Side-chain replacements in a minibinder against LAMTOR5

A leucine at the end of a helix, touched by three binder residues at once, marked the site on the target, molluscan late endosomal/lysosomal adaptor and MAPK and MTOR activator 5 (LAMTOR5). The structures and binding effects described here, however plausible, were computed and not measured.

Target sequence: MERQLEKHLEETCRVPGISGALCADNNGLCLAARGCKPELAGHVASIAQQASQLHPNASTTPVICIESEGGSVLIKSENDVTMAMFKTPL

Starting minibinder, 92 residues: NVELKMESEIINGEEVQRTIVELPFVGITITFTVPPEDIGEPLEDNLSRFILFLRAALPLIKLLLKEEGKEEEIEEVEKAVEEAIEIVKAMQ

Predicted starting complex, target first:
């Protein structure tokens, strides 16, 4: 799990425009973080948890994108793990 | 203020639905993409849960604005999100 997770974060951060990524569990515990503050895990997990409740019968959660003039954050949850990708240093 | 709209799009031969929440005066857009197998579930049926989502997203929005040097806009964003929440509550 953790080796595969760290490899995924490395691959994600190689994508042009991505400054960081993190993974959180359902309780907001940071499982891994690269190029961002691990303290963001709580916010990311809370957002994904609330988004999943909008479609309680769905097999997958919605993809959430929060965009600003200076960057964006992409959030998706799968298998009780939430991933976030950052295009801005946080 | 807050604007809500829904759009459909074909990606790789599959239809996806996007819910878009805009805060145009501060340049913030939240896009909520529904997977193909879940298309057809209206957001309106979960207005109270949508309120909780907006409240959950607010702290991250404030951090984005702070990092961009737009700290003076955070109070306006808070007011806009709270006004949107009150409008949604009033529709119930």
């Amino acid at each position: 799990m953790e080796r595969q997770l760290e490899k995924h974060l490395e691959e994600t951060c190689r994508v042009p425009g991505i400054s960081g990524a993190l993974c959180a569990d359902n309780n907001g515990l940071c499982l891994a973080a690269r190029g961002c503050k691990p303290e963001l895990a709580g916010h990311v997990a809370s957002i994904a948890q609330q988004a999943s409740q909008l479609h309680p019968n769905a097999s997958t959660t919605p993809v959430i994108c929060i965009e600003s003039e200076g960057g964006s954050v992409l959030i998706k949850s799968e298998n009780d793990v939430t991933m976030a990708m950052f295009k801005t240093p946080l | 203020n807050v604007e809500l709209k829904m759009e459909s799009e074909i990606i790789n031969g599959e239809e996806v639905q996007r819910t878009i929440v805009e805060l145009p005066f501060v340049g913030i857009t939240i896009t909520f993409t529904v997977p193909p197998e879940d298309i057809g579930e209206p957001l309106e049926d979960n207005l109270s849960r949508f309120i909780l989502f907006l409240r959950a997203a607010l702290p991250l929005i404030k951090l984005l604005l702070k990092e961009e040097g737009k700290e003076e806009e955070i109070e306006e964003v808070e007011k806009a999100v709270e006004e949107a929440i009150e409008i949604v509550k009033a529709m119930q």

That leucine, target Leu54, met binder Phe32, Leu43 and Asn46. The binder's third strand paired with the target strand running from Val63 to Glu67, while its first helix lay across target His43, Ile47 and Gln50. Each mutant was made from the best design so far, called the parent sequence, and compared with it. All replacements were in the binder.

The first mutant was E67G+I87R. Binder Glu67, in the first helix, rested against target Pro89 and Leu90, while Ile87, in the binder's second helix, had no lasting target contact. Predicted affinity stayed the same, so the parent sequence was kept. Neither new residue held on to the target, which suggested that the contact with its tail was dispensable.

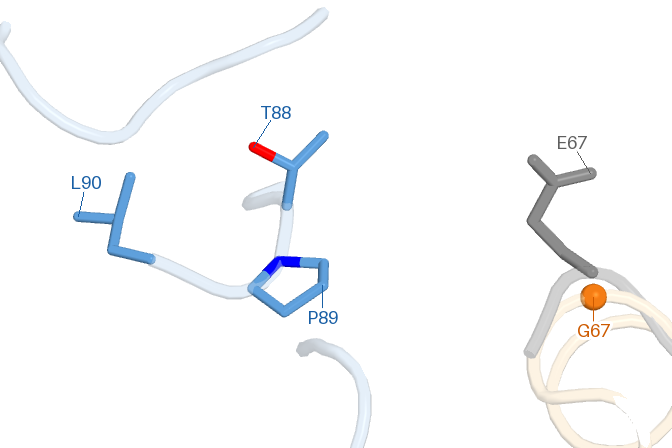
E67G near target Pro89 and Leu90, with the old side chain gray, the new one orange and target residues blue. Only one of the repeated predictions is pictured each time, with dashes for its possible hydrogen bonds; the text follows the consensus of the predictions, so the two can differ.

I28V shortened a third-strand residue that leaned on target Ser68. Modelled engagement of the target persisted unchanged, and the replacement was not adopted. Valine only grazed target Ile66, Glu67 and Ser68, so isoleucine's extra carbon apparently contributed little.

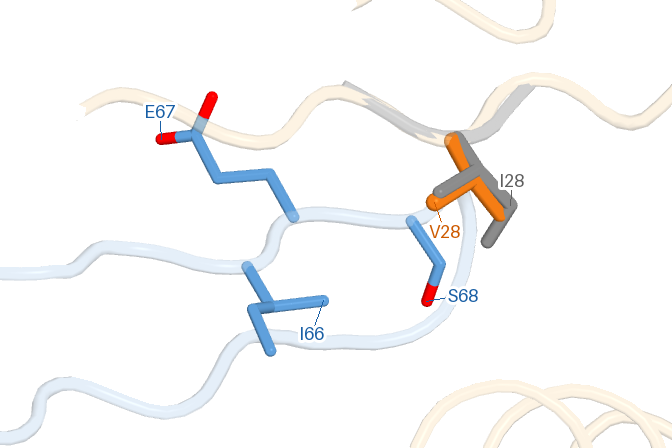
I28V beside target Ile66, Glu67 and Ser68.

L64W replaced a first-helix leucine that sat against target Val73. The bottom line was far poorer predicted binding. Tryptophan reached target Ile66, Glu67, Ser68, Gly71 and Ser72, but binder Ile28, Ala56 and Leu60 lost their respective contacts with target Ser68, Ile47 and Val73. The large ring probably disturbed the fit of its neighbours.

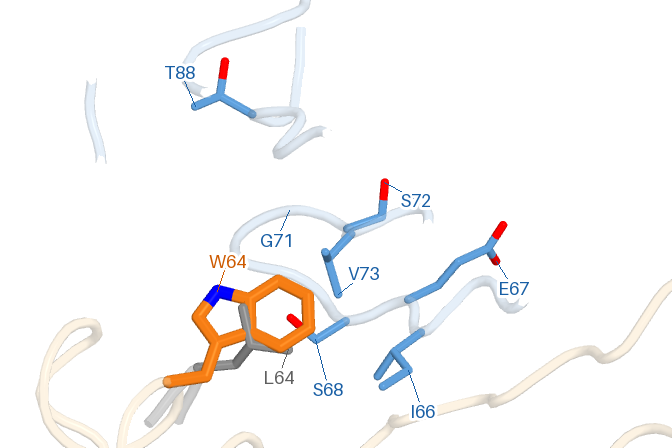
L64W among target Ile66, Ser68, Gly71 and Val73.

In N46M+L64G, the binder's loop residue Asn46 had touched target Leu54 and hydrogen-bonded to its backbone, and binder Leu64 had met target Val73. Predicted affinity went down sharply. Methionine lay against target His55, and glycine made no stable contact. The lost hydrogen bond, the lost hydrophobic packing and glycine's tendency to loosen helices could each have contributed.

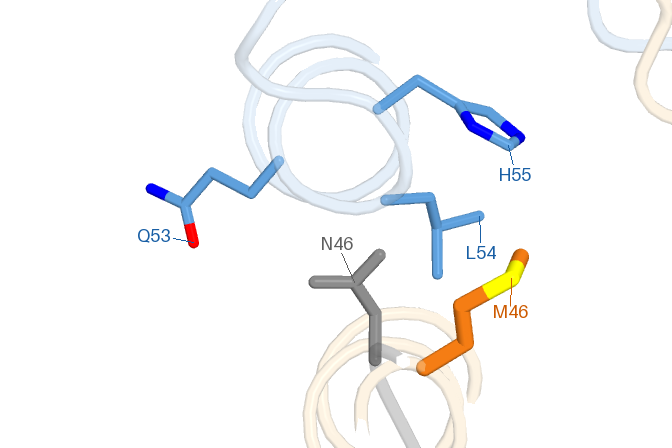
N46M beside target Gln53, Leu54 and His55.

T19I+A90E altered the binder's second strand and second helix, at positions without steady target contacts. Computed engagement was unchanged, and the starting design remained the parent sequence. Isoleucine just brushed target His55 and glutamate found no partner, so both probably lay too far out to matter.

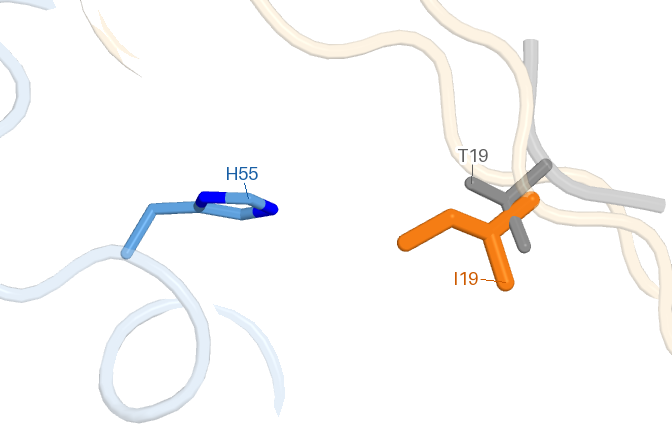
T19I near target His55.

V34Q+D45F changed binder Val34, a third-strand residue touching target His55, and binder Asp45, a loop residue with no regular partner on the target. The net result was greatly improved predicted binding, and this mutant became the parent sequence. Glutamine hydrogen-bonded to target His55 and Thr60 and rested on Pro62, while phenylalanine covered target Leu54 and His55. Nearby, binder Pro42 and Leu43 gained contacts along the same target loop. Added hydrophobic burial and a better-seated loop were plausible causes, though this mutant alone could not divide the credit between the replacements.

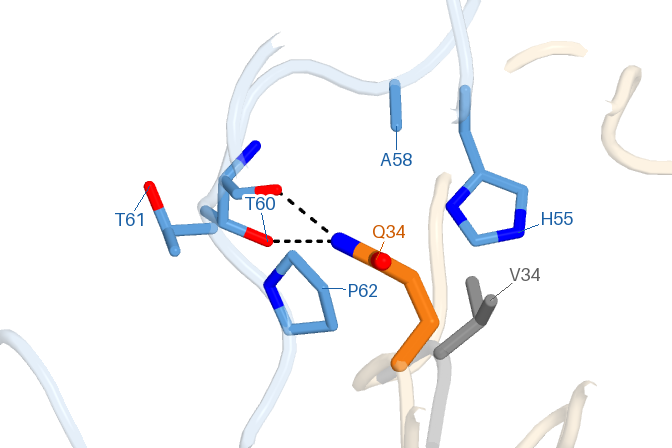
V34Q with target His55, Thr60 and Pro62.

F50Q replaced a first-helix phenylalanine that lay against target Leu54. Predicted affinity went down. Glutamine scarcely reached that leucine, and hydrogen bonds to target Asn57, Ser59 and the Thr60 backbone disappeared, although binder Asp38 gained one to Thr60. A smaller, polar side chain was probably a poor cover for this hydrophobic spot.

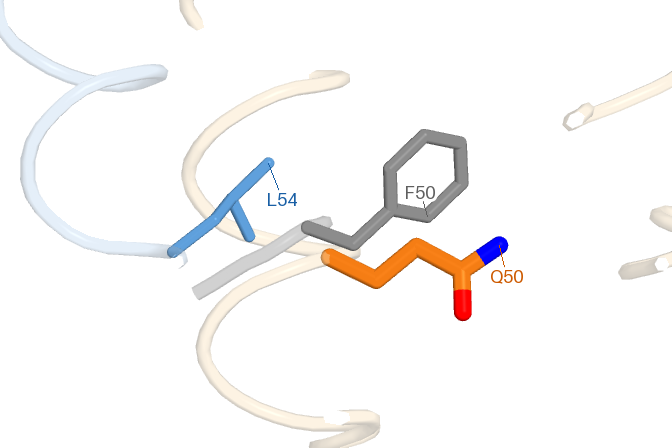
F50Q next to target Leu54.

R18E+Q34I reversed a second-strand charge that made no steady target contact and removed the glutamine bonded to target His55 and Thr60. Engagement in the model held level, and neither replacement was carried forward. Glutamate stayed clear of the target, while isoleucine nestled against target His55, Ala58 and Pro62. Nonpolar packing seemed able to stand in for the hydrogen bonds.

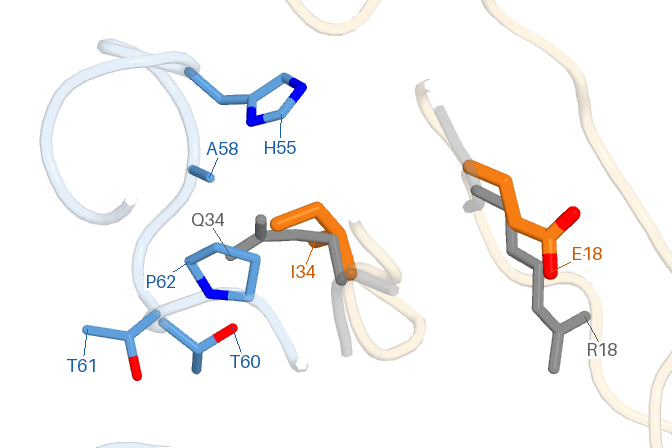
R18E+Q34I, shown with target His55, Ala58, Thr60 and Pro62.

F53I+K70H changed binder Phe53, which reached from the first helix to target Ile47, Gln50, Ala51, Leu54 and Ile64, and binder Lys70, a loop residue salt-bridged to target Glu69. The bottom line was poorer predicted binding. Isoleucine fell short of target Ile47 and Ile64, and histidine did not keep the salt bridge. Either loss could have accounted for the decline.

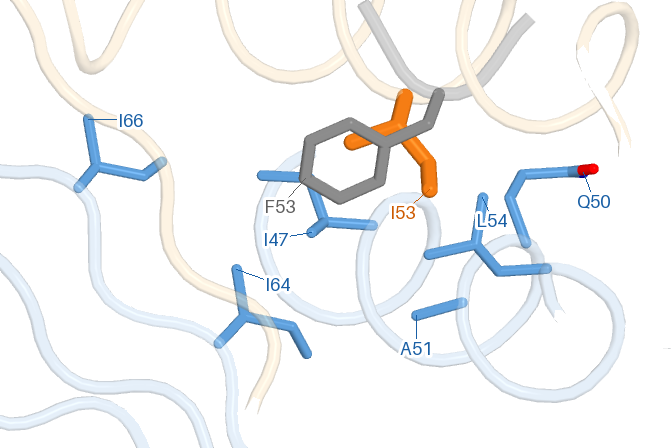
F53I among target Ile47, Gln50, Ala51, Leu54 and Ile64.

I28R put a long, charged side chain at the third-strand position touching target Ser68. Predicted affinity fell. Arginine hydrogen-bonded to that serine, but binder Phe53, Leu60 and Glu68 lost interactions with target Leu54, Val73 and Gly70, respectively. Since valine had been tolerated, arginine's length or charge probably cost more than its new bond returned.

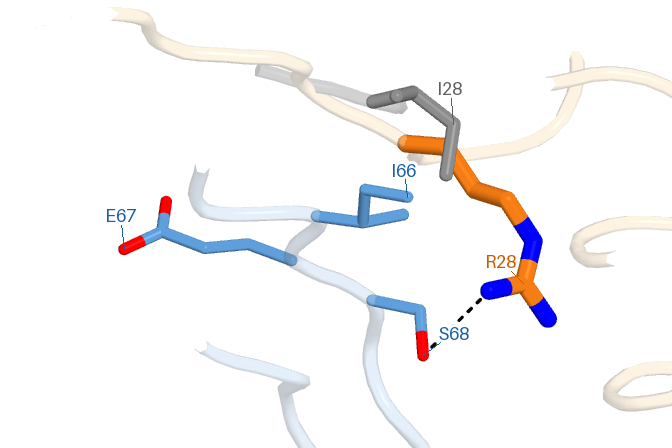
I28R beside target Ile66, Glu67 and Ser68.

F50M exchanged the first-helix ring on target Leu54 for a flexible, nonpolar chain. Modelled engagement waned. Methionine still touched the leucine, but binder Phe53 no longer did, and binder Glu44 lost its packing against target Pro56 and Asn57. Together with F50Q, this suggested that the position needed the ring's bulk or rigidity as well as its hydrophobicity.

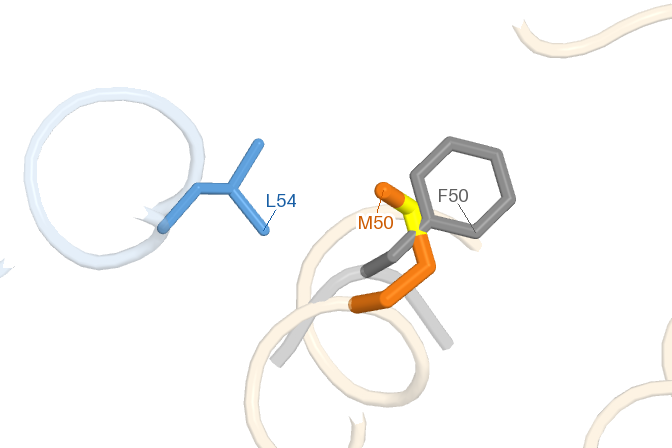
F50M next to target Leu54.

E44D+K70Q altered two loop residues. Binder Glu44 lay along target Pro56 and Asn57, with a backbone hydrogen bond to the latter, and binder Lys70 paired with target Glu69. On balance, predicted binding was poorer. Aspartate retained only the proline contact, and glutamine hardly reached target Glu69. Both mutants lacking the lysine had now declined, which implicated the salt bridge, although neither isolated it.

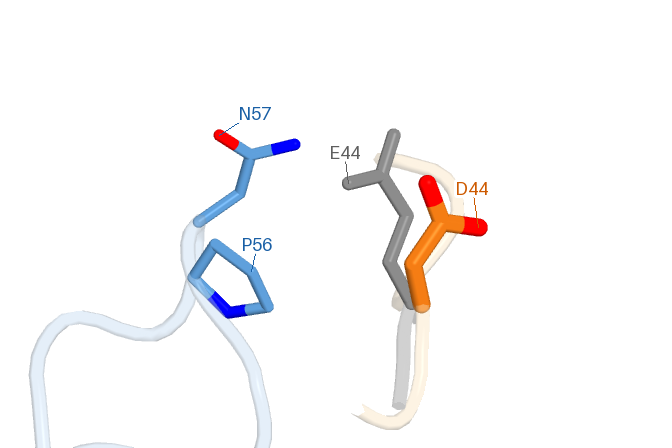
E44D beside target Pro56 and Asn57.

Q34L replaced the third-strand glutamine that hydrogen-bonded to target His55 and Thr60. Predicted affinity stayed the same, so glutamine remained. Leucine, like isoleucine, settled against target His55, Ala58 and Pro62. The glutamine's hydrogen bonds thus looked optional, hinting that D45F had mattered in the earlier gain, though it was never tested alone.

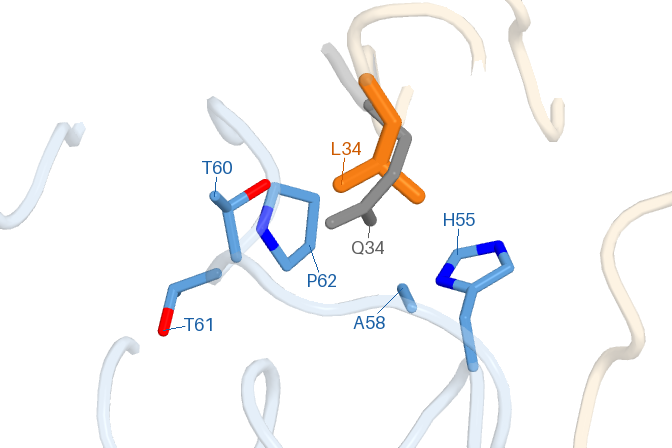
Q34L with target His55, Ala58, Thr60 and Pro62.

P35L+A56N changed a loop proline that skimmed target Thr60 and a first-helix alanine tucked against target Ser46, Ile47 and Gln50. Computed engagement weakened. Leucine made no lasting contact, while asparagine hydrogen-bonded to target Ser46 and kept Gln50 but lost Ile47. A polar group beside that hydrophobic residue, or a loop loosened without its proline, might have been responsible.

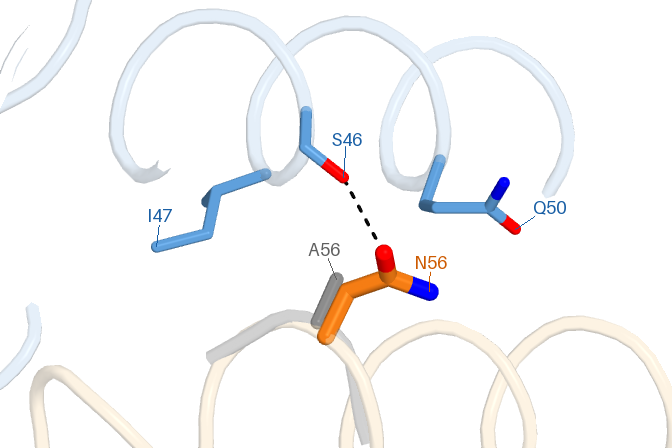
A56N facing target Ser46, Ile47 and Gln50.

A56V enlarged the same alanine on the target helix while keeping it nonpolar. The upshot was that predicted binding was unaffected, and alanine stayed. Valine preserved the contacts with target Ser46, Ile47 and Gln50, so there seemed to be room for a little more bulk but no reward for it.

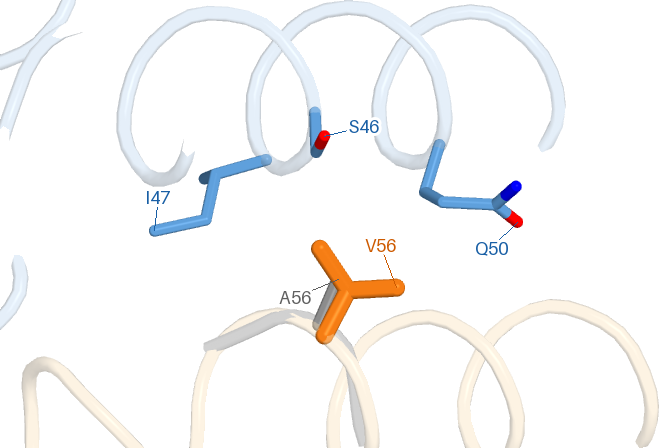
A56V facing target Ser46, Ile47 and Gln50.

L60Y replaced a first-helix leucine resting on target Ile47 and Val73. Predicted affinity held steady, and the parent sequence was retained. Tyrosine kept both partners and added target Leu40, His43 and Ile66, but binder Phe32, Phe45 and Phe53 each gave up a contact. Gains in one patch may have been offset in another.

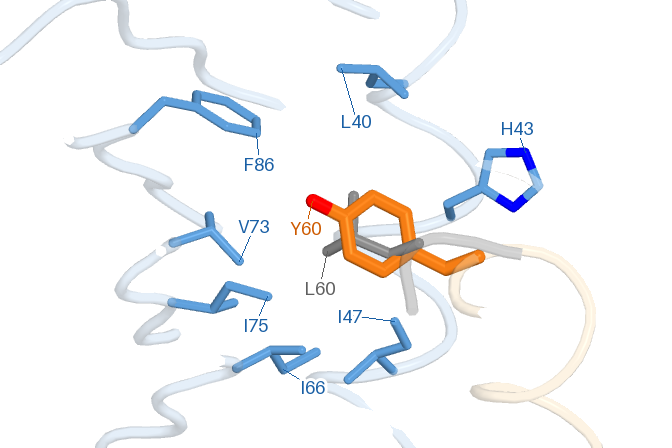
L60Y among target Leu40, His43, Ile47, Ile66 and Val73.

G27S gave a side chain to a third-strand glycine that only brushed target Glu67, Ser68 and Glu69. Modelled engagement intensified, and this mutant became the parent sequence. Serine bonded to target Glu67 through both backbone and side chain, and the pose shifted so that the strand pairing slid by two residues. Binder Thr29 now paired with target Cys65, binder Ile28 moved onto target Ile66, and binder Ile30 reached target Leu54. Serine suits a strand better than flexible glycine does, which may have helped stabilize the new alignment.

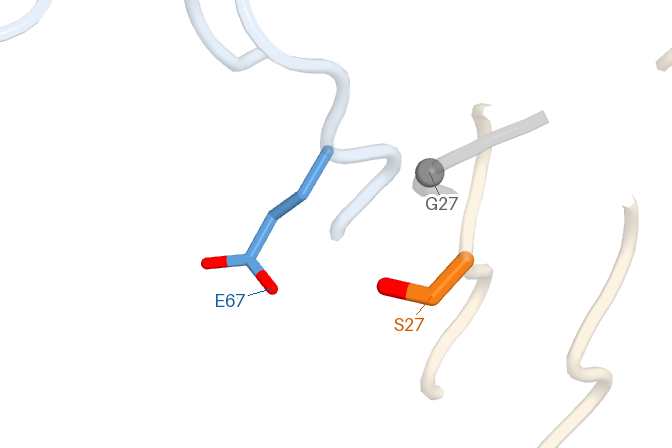
G27S at target Glu67, with the old binder laid onto the new pose.

E68Y replaced a first-helix glutamate that hydrogen-bonded to target Ser68 and touched Gly70. The bottom line was no change in predicted binding, and glutamate was kept. Tyrosine lay over target Gly70 and Gly71, and binder Leu60 gained contact with target His43. The extra packing perhaps balanced the lost hydrogen bond.

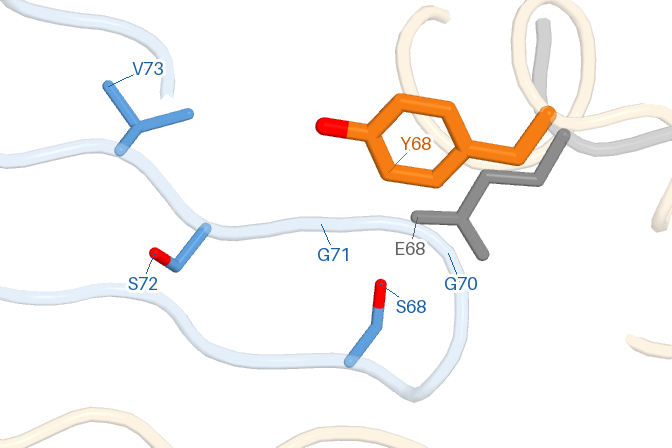
E68Y near target Ser68, Gly70 and Gly71.

The best design overall carried G27S+V34Q+D45F. It was predicted to bind far better than the start, and its interface was modelled with confidence.

Final sequence: NVELKMESEIINGEEVQRTIVELPFVSITITFTQPPEDIGEPLEFNLSRFILFLRAALPLIKLLLKEEGKEEEIEEVEKAVEEAIEIVKAMQ

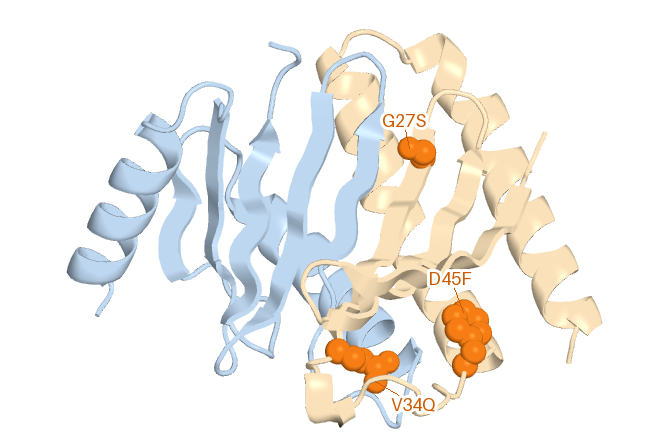
The final complex, with the target pale blue, the binder pale orange and side chains that differ from the start as orange spheres.

The predictions favored a binder that paired a strand with the target's and covered the hydrophobic surface beside it. In the final pose, binder Ser27, Thr29 and Thr31 made backbone bonds to target Glu67, Cys65 and Val63, with serine preferred over glycine at position 27. The alternating nonpolar residues Ile28, Ile30 and Phe32 supplied that strand's packing. Binder Phe45 and Phe50 helped enclose target Leu54, and binder Phe53 spanned target Ile47 and Ile64. The case for an aromatic ring was clearest at position 50, where single replacements tested it.

Elsewhere on the binder, the models favored a small nonpolar residue at 56 and leucine at 64, and probably glutamate at 44 and a positive charge at 70 opposite target Glu69. Position 34 accepted glutamine, isoleucine or leucine, and positions 60 and 68 accepted tyrosine without benefit. The predictions argued against tryptophan at 64, arginine at 28, and glutamine or methionine at 50. Paired replacements also cast doubt on glycine at 64, isoleucine at 53 and asparagine at 56. Most of these preferences were seen before the strand shifted, so they were less certain for the final pose, where binder Leu64 met target Phe86.